How can a small protein grip a surface where greasy side chains lie beside charged ones and polar backbone groups? Burying the first is favorable, but anything polar that is stripped of water needs a new partner. That is the problem posed by the target here, a DUF1471 domain-containing protein from Enterobacteriaceae, whose site is built from helix, strands and loops.

The target sequence is: MKRLFKVVALSSLLFSGIIHAEIDSSAMAAALQKAQAVYNIVGEGDAAEVDWSHPKEVPGLKDPANPEKKLQVVEWEAFNPGYKTYHRIRVLVNYQGAPVGVESLYLGQ

The starting design, a 77-residue minibinder, is: GKPYRFRGRALPYIDENGEPRVYISITDIAPDEKAKEKAKKFLLLHKEWLLEDFKDSEKARKQVEEAVEKALKEVEQ

In silico complex, binder last:
Amino acid sequence: MKRLFKVVALSSLLFSGIIHAEIDSSAMAAALQKAQAVYNIVGEGDAAEVDWSHPKEVPGLKDPANPEKKLQVVEWEAFNPGYKTYHRIRVLVNYQGAPVGVESLYLGQ
Amino acid sequence: GKPYRFRGRALPYIDENGEPRVYISITDIAPDEKAKEKAKKFLLLHKEWLLEDFKDSEKARKQVEEAVEKALKEVEQ
């Protein structure tokens, strides 16, 4: 039962991804590319200095360009260990898998 | 919370008349030259992306140009 409970929790995450049409790998790669490009402008240091391996999908937004659709939102908390700075970078991905917006917020040191 | 260096967002949308538009928001710009420079570069990067996204619509590209130009002027103030 305890192992089944853990499998159910992991399956719920994977199940939610399947049911919600989780961002496919090509869309995620495109989103990451834009997140890194924005970081190279707004961040301290270089995007290569940041660990991008922990994306987090956050609640989606209404797609204003396609009102009956939602934008999926992928978030990175970009930490630069050399500068000890945090930025929150969110990429908005439309229903076709195209990144259509980026939000950047400086979180501090 | 410290004041942000800036917070930026650029997002295409459809207005009430069904016309493509671009929402651009740059807020909380710190009063230093580095923050203004980063905000301008952010805007120009998104202009490049949005113009490519709208390569099939001269009307949409015009809206991108106008929205970015207005935002660049606001960053200078």

Every verdict on binding comes from a computed assessment of a modelled structure, and nothing is measured. Each mutant is made from the running best, initially the starting design, and mutations always refer to the binder.

Should Y4F/K38R be a priority to make? Tyr4, on the binder's first strand, rests on target Leu105. Lys38, on its first helix, forms a salt bridge with target Glu44 and hydrogen bonds to the backbone of target Val42 and Gly43.

No, predicted binding falls. Phe4 moves to target Leu107, and Arg38 touches Glu44 without the salt bridge or hydrogen bonds. Losing these polar links may be the cost.

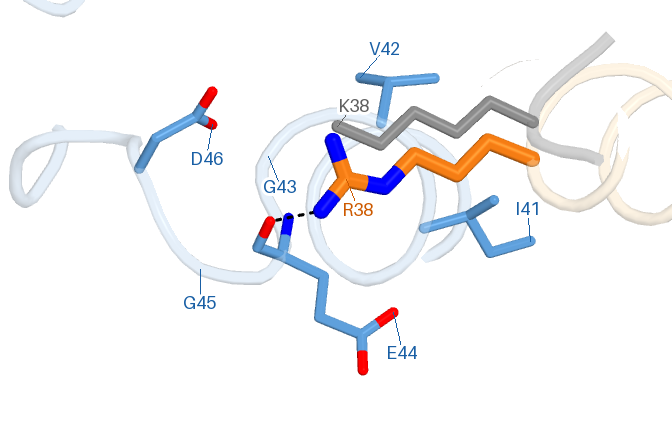
K38R beside target Val42, Gly43 and Glu44, with the old side chain gray, the new one orange and target residues blue. Only one of the repeated predictions is pictured each time, with dashes for its possible hydrogen bonds; a bond that most other predictions lack is treated as absent in the text.

Weaker or stronger in the model: R5Q/L11M/K41L/L45F? On the strand, Arg5 pairs with target Glu44, and Leu11 sits among target Pro64, Leu71 and Val100. On the helix, Lys41 meets target Ile41, and Leu45 covers target Ala37, Val38 and Ile41.

Weaker, by prediction. The binder shifts: Gln5 lies on target Tyr106, Met11 trades Val100 for target Leu92, Leu41 only grazes Ile41, and Phe45 adds target Lys34. The lost salt bridge and altered packing could both contribute.

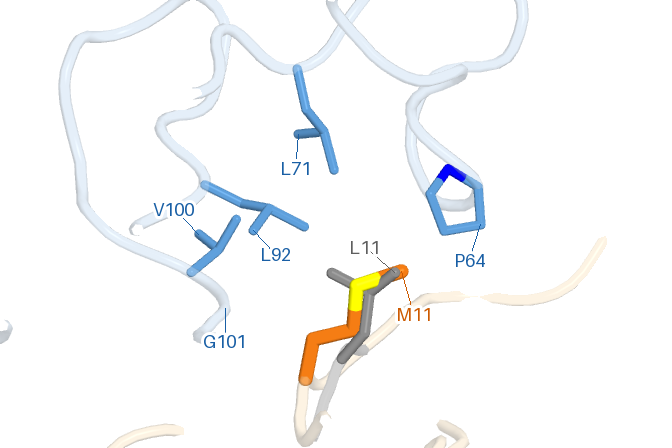
L11M among target Pro64, Leu71, Leu92 and Val100.

What is the expected effect of R7E/R9T/A10L? Both strand arginines form salt bridges with target Glu103, Arg7 also touches target Leu105, and Ala10 skims target residues 100 to 102.

It is expected to diminish binding greatly. The mutant cannot be placed reliably, plausibly because two positive charges vanish and a negative one arrives near Glu103.

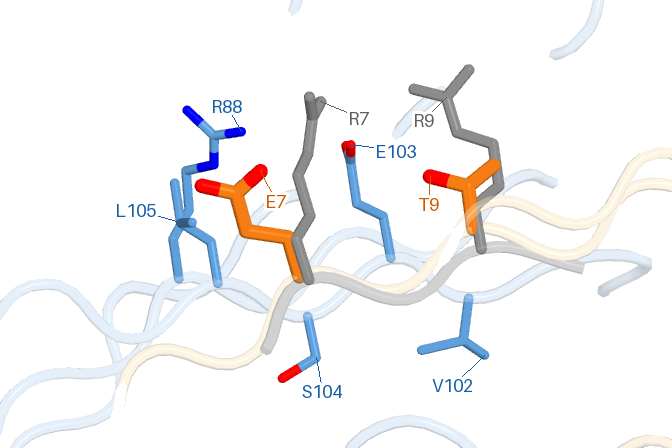
R7E/R9T overlaid on the earlier pose, near target Glu103 and Leu105.

Does R9E/K38I/F42G gain or lose predicted affinity? Arg9 and Lys38 pair with target Glu103 and Glu44 respectively, while the helix residue Phe42 covers target Val38 and Val42.

It loses a great deal in the model, and no dependable complex emerges. Glycine strips away an aromatic ring and tends to loosen helices, which probably compounds the loss of both charge pairs.

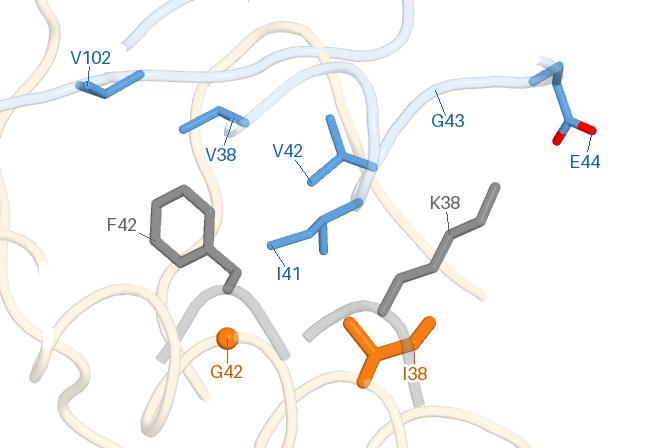
K38I/F42G overlaid on the earlier pose, near target Val38, Val42 and Glu44.

Does R5K/W49R bring about stronger predicted binding? Arg5 pairs with target Glu44, and the helix residue Trp49 lies across target Lys34, Ala37 and Val38.

No, predicted binding weakens sharply, leaving the binder's position uncertain. Since Lys5 keeps its charge, suspicion falls on Arg49, which replaces a broad ring with a positive group beside a target lysine.

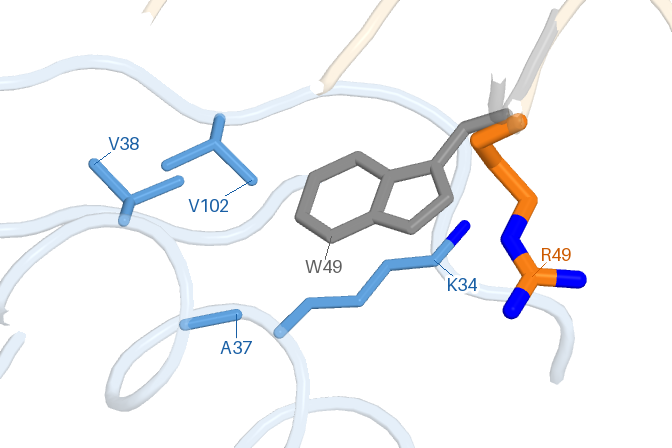
W49R overlaid on the earlier pose, near target Lys34, Ala37 and Val38.

Does R5F/R7L/P12Y/W49D deserve priority? The arginines pair with target Glu44 and Glu103, the strand's Pro12 touches target Val100, and Trp49 covers the target helix.

No, computed binding falls steeply, with no trustworthy arrangement to inspect. Removing two salt bridges while setting aspartate against a largely nonpolar patch is a likely cause.

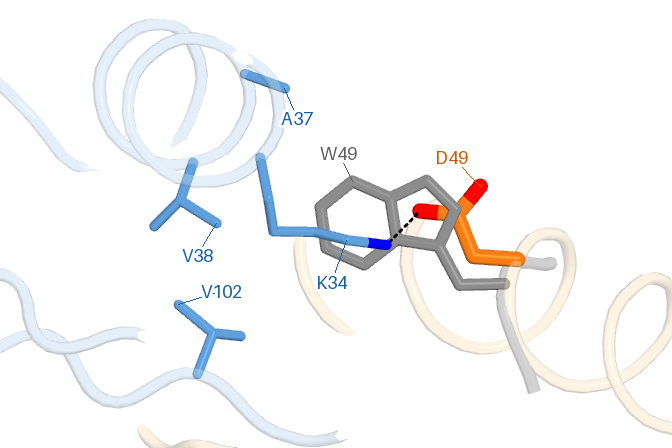
W49D with target Lys34, Ala37, Val38 and Val102.

Is R9N/Y13W/K38Y/W49Q predicted to bind more weakly or more strongly? Arg9 and Lys38 hold the two target glutamates, the strand's Tyr13 meets target Pro64, and Trp49 rests on the target helix.

Much more weakly, the prediction says, and it settles on no clear placement. Neutral replacements cannot form the salt bridges, and glutamine presumably covers less than tryptophan does.

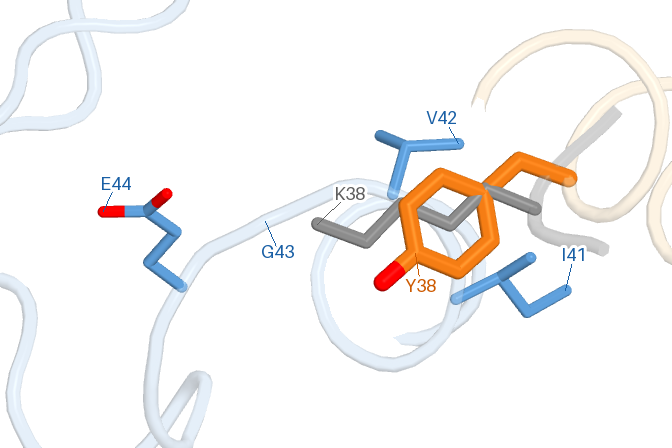
K38Y with target Ile41, Val42, Gly43 and Glu44.

What should we expect from G1M/R9Y? Gly1, at the binder's tip, has no lasting contact, and Arg9 forms a salt bridge with target Glu103.

It is expected to enhance binding greatly, and this mutant becomes the running best. Met1 reaches target Tyr83, and Tyr9 lies against Glu103. Binder Lys38 gains contact with target Ile41 but loses its hydrogen bond to target Val42. Added packing may outweigh an exposed salt bridge, though neither mutation is tested alone.

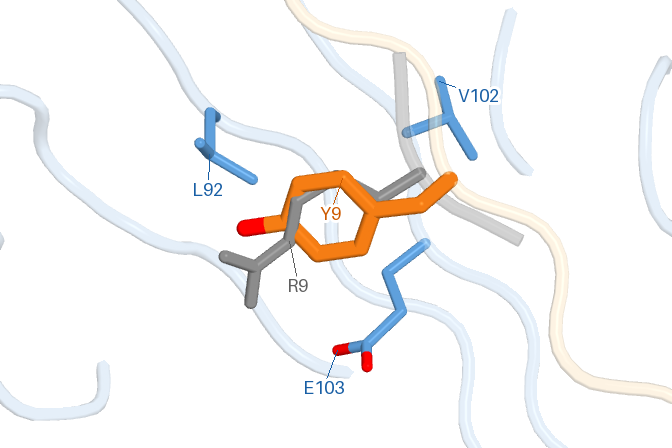
R9Y with target Leu92, Val102 and Glu103.

Does K2S/D15M/L45F/D53E gain or lose modelled affinity? Leu45 lies on the target helix, Lys2 and Asp53 only brush target Glu44 and Lys34 respectively, and Asp15 has no regular partner.

It loses heavily in the prediction. Phe45 retains only target Ile41, the other new residues touch little or nothing, and the binder shifts, breaking the backbone hydrogen bond from its Gly8 to target Ser104. The ring may be too bulky to sit well between the helices.

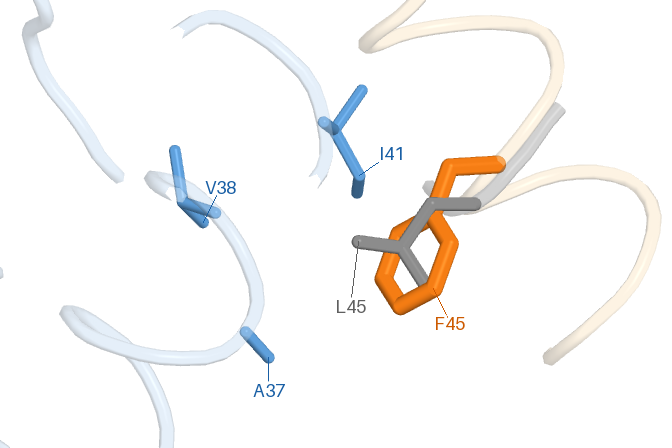
L45F with target Ala37, Val38 and Ile41.

Does P3K/R7K strengthen predicted binding? Pro3, just before the strand, now touches target Glu44 and Tyr106, and Arg7 rests on target Leu105.

No, modelled binding weakens greatly. Lys7 keeps Leu105 and adds target Glu103, but Lys3 hardly reaches Tyr106. Proline's packing or stiffness may matter in this particular arrangement.

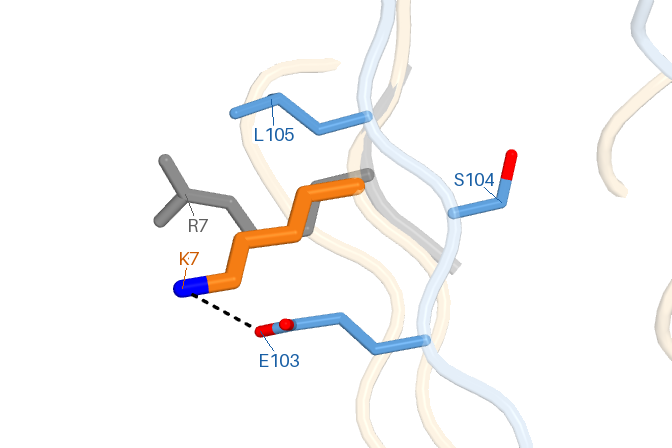
R7K with target Glu103, Ser104 and Leu105.

Should we prioritize G8A/N17D/F54Y? Gly8 shares a backbone hydrogen bond with target Ser104, while Asn17 in a loop and Phe54 on the helix have no lasting contacts.

Yes, predicted binding rises, and all three mutations carry forward. Ala8 bonds to target Val102 instead, and binder Tyr4 pairs with the backbone of target Tyr106, so the strand pairing slides by two residues. Asp17 and Tyr54 stay out of contact. Alanine may favor the new alignment by restricting the backbone, but its effect is not isolated.

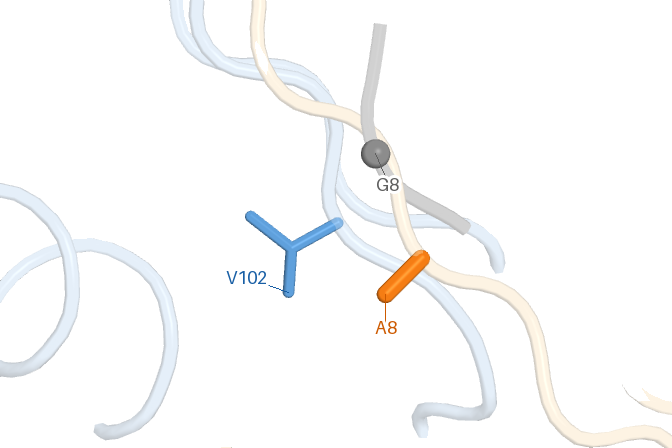
G8A beside target Val102, with the old binder overlaid on the new pose.

Weaker or stronger by prediction: R7K/Y9R? In the running best, Arg7 touches target Glu103, and Tyr9 lies on target Leu92 and Gly101.

Far weaker, as computed. Arg9 regains its salt bridge to Glu103, but the binder moves, Lys7 makes only glancing contact, and binder Tyr4 loses hydrogen bonds to target Val42 and His87. A charge pair apparently cannot repay the disturbance along the strand.

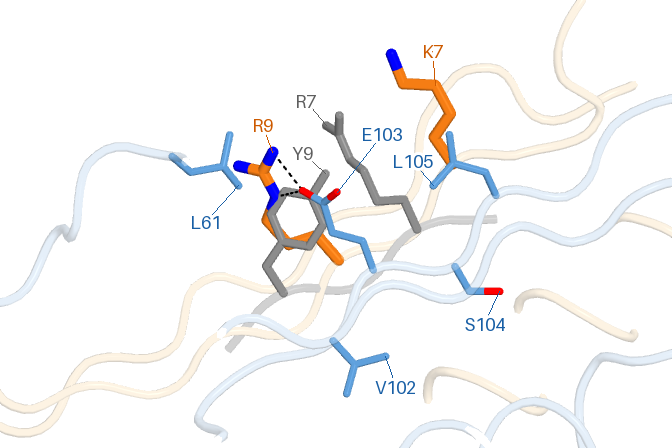
R7K/Y9R near target Glu103, Ser104 and Leu105, with the old binder overlaid on the new pose.

What effect is expected of P3D/Y9A/P12V/F42A? Pro3 grazes target Tyr106, Tyr9 covers target Leu92 and Gly101, the Pro12 backbone bonds to target Asn66, and Phe42 sits on target Val38 and Val42.

Binding is expected to diminish severely, and the model offers no reliable complex. Cutting two aromatic rings down to methyl groups probably leaves gaps under both strand and helix.

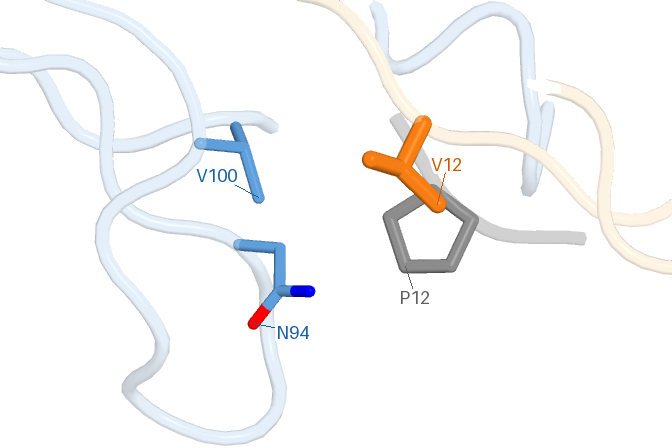
P12V with target Asn94 and Val100.

Is predicted affinity gained or lost with R5N/Y9L/A10V? Arg5 now pairs with target Glu103 and touches target Leu105, Tyr9 meets target Leu92 and Gly101, and Ala10 bonds to the backbone of target Val100.

A large loss is predicted. Asn5 makes only faint contacts, Leu9 keeps just Leu92, and Val10 bonds to target Val102. The strand has slipped, which may explain why binder Tyr4 again loses its hydrogen bonds to target Val42 and His87.

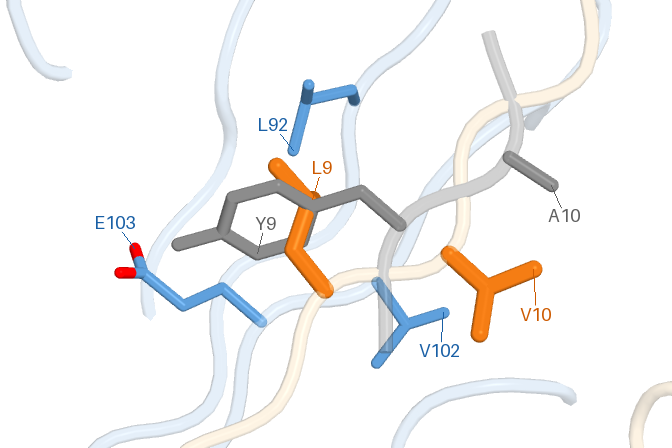
Y9L/A10V near target Leu92, Val102 and Glu103, with the old binder overlaid on the new pose.

Does Y23K/T27D/H46N bring stronger modelled binding? On the second strand, Tyr23 touches target Pro64 and Thr27 has no regular partner. On the helix, His46 skims target Val38 and Val102.

No, predicted binding weakens. Lys23 and Asp27 hold no contact, Asn46 merely brushes Val102, and binder Pro12 loses its bond to target Asn66. A looser hold on that target loop is a reasonable explanation.

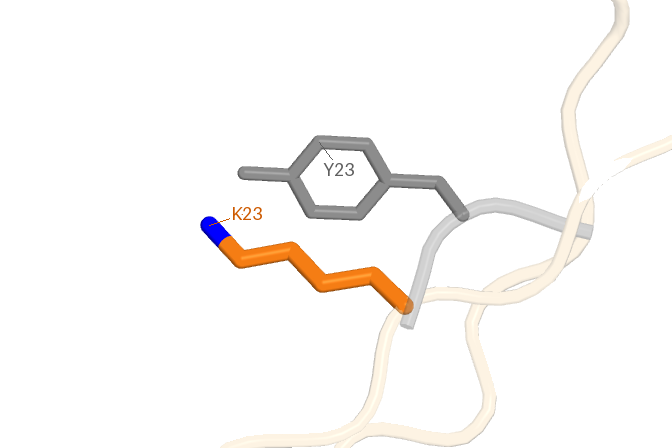
Y23K with the old binder overlaid on the new pose and no target residue near enough to draw.

Is A8G/Y9R/W49F one to prioritize? Ala8 pairs with the backbone of target Val102, Tyr9 covers target Leu92 and Gly101, and Trp49 spans target Lys34, Ala37 and Val38.

No, computed binding drops a long way, and the placement becomes unreliable. Phenylalanine may be too small to replace tryptophan, although the two reversions could also account for the loss.

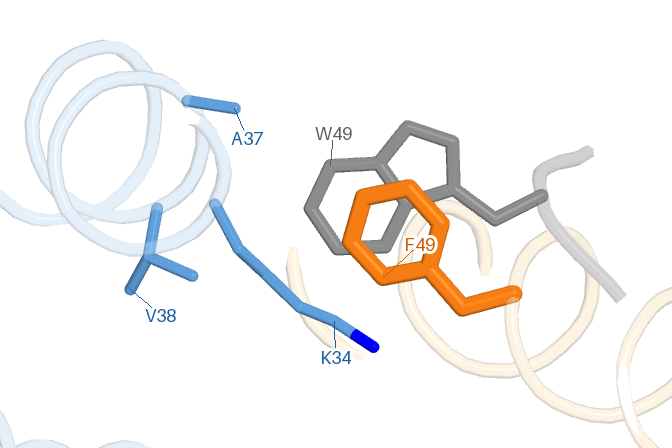
W49F with target Lys34, Ala37 and Val38.

Weaker or stronger in the model: Y13W/W49D? Tyr13 now touches target Ala65, and Trp49 still lies on the target helix.

Much weaker, by prediction, with no credible docking. This fits the idea that the helix patch needs broad nonpolar cover, though Trp13 may share the blame.

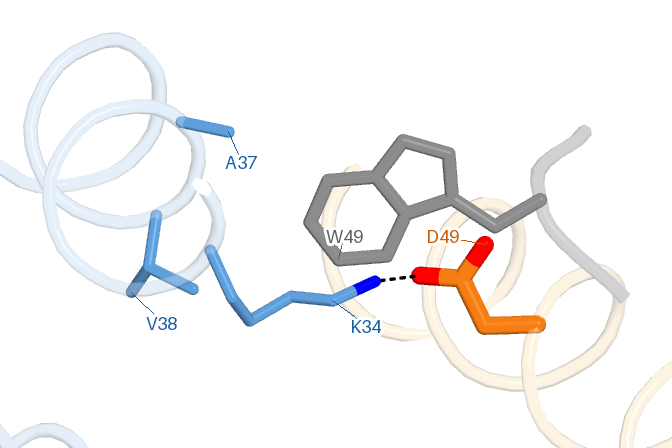
W49D with target Lys34, Ala37 and Val38.

What is the expected effect of I26L/D28F/L50F/E65I? Ile26 and Asp28 lie on the second strand, Leu50 on the first helix and Glu65 on the second, all without lasting target contact.

It is expected to enhance binding, and the mutant becomes the running best. Only Phe50 reaches the target, brushing its Val100, so the contacts do not explain the gain. Better packing within the binder is one possibility.

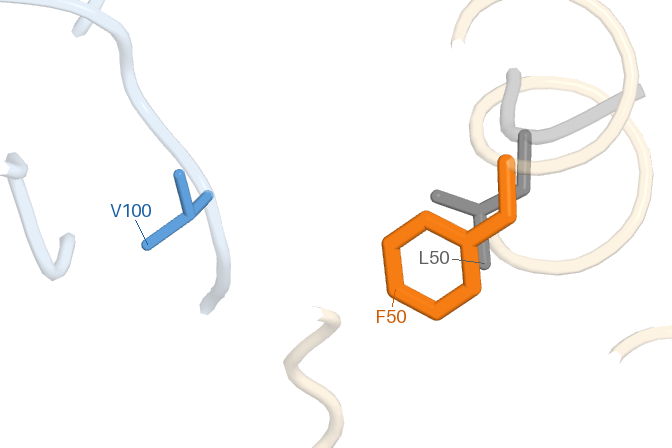
L50F beside target Val100.

Does P3K/R5F/R7K gain or lose predicted affinity? Pro3 touches target Leu107, Arg5 lies on target Glu103 and Leu105, and Arg7 also meets Glu103.

Neither: predicted affinity is about the same, and the running best stays. All three replacements keep those contacts, and Lys3 adds Leu105. Binder Tyr9 gains a hydrogen bond to Glu103, while binder Tyr4 loses one to target His87. P3K/R7K was costly earlier, so its effect seems to depend on the strand alignment or on accompanying mutations.

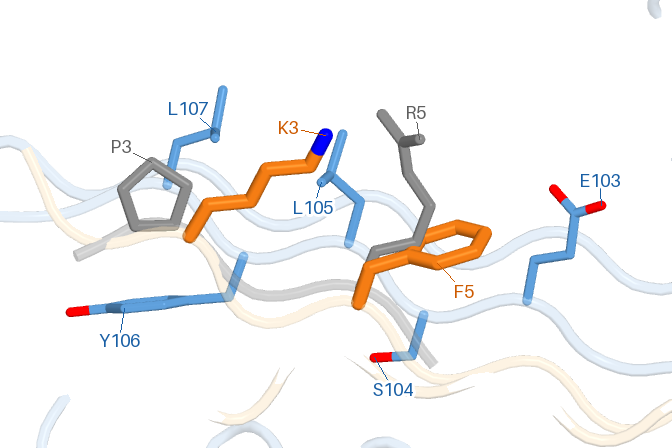
P3K/R5F with target Glu103, Leu105 and Leu107.

The best design overall carries G1M/G8A/R9Y/N17D/I26L/D28F/L50F/F54Y/E65I. It forms a confidently modelled complex and is predicted to bind far better than the start.

Its sequence is: MKPYRFRAYALPYIDEDGEPRVYISLTFIAPDEKAKEKAKKFLLLHKEWFLEDYKDSEKARKQVIEAVEKALKEVEQ

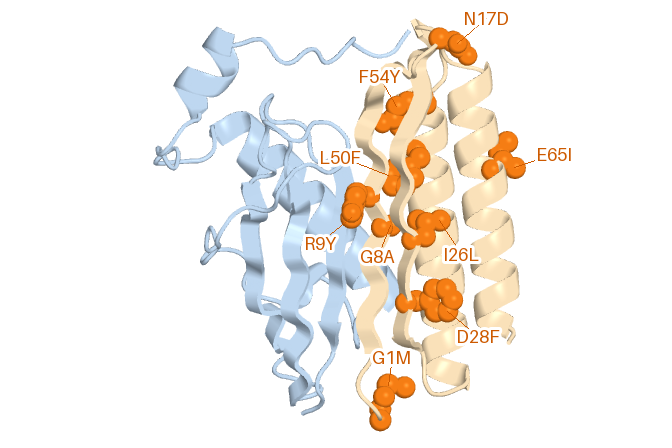
The whole final complex, with the target pale blue, the binder pale orange and side chains that differ from the start as orange spheres.

The predictions favor a binder that lays a strand along the target's strand and a helix across its helix. Binder positions 4, 6, 8 and 10 make backbone hydrogen bonds to target Tyr106, Ser104, Val102 and Val100 respectively, with alanine at 8. Tyrosine suits position 4, where it bonds to target Val42 and His87, and position 9, against target Pro64 and Leu92. Nonpolar Phe6 covers target Val42, while Leu11 and Tyr23 meet the loop around target Pro64. Positions 3, 5 and 7 tolerate some change in the final arrangement.

On the binder helix, the predictions favor lysines at 34 and 38 to pair with target Glu44, and Phe42, Leu45 and Trp49 to cover the nonpolar face around target Val38. They disfavor mutants that replace Trp49 or Tyr9, shrink Phe42, enlarge Leu45 to phenylalanine, or set acidic side chains near target Glu103. Because every mutant combines several mutations, each of these preferences remains an inference.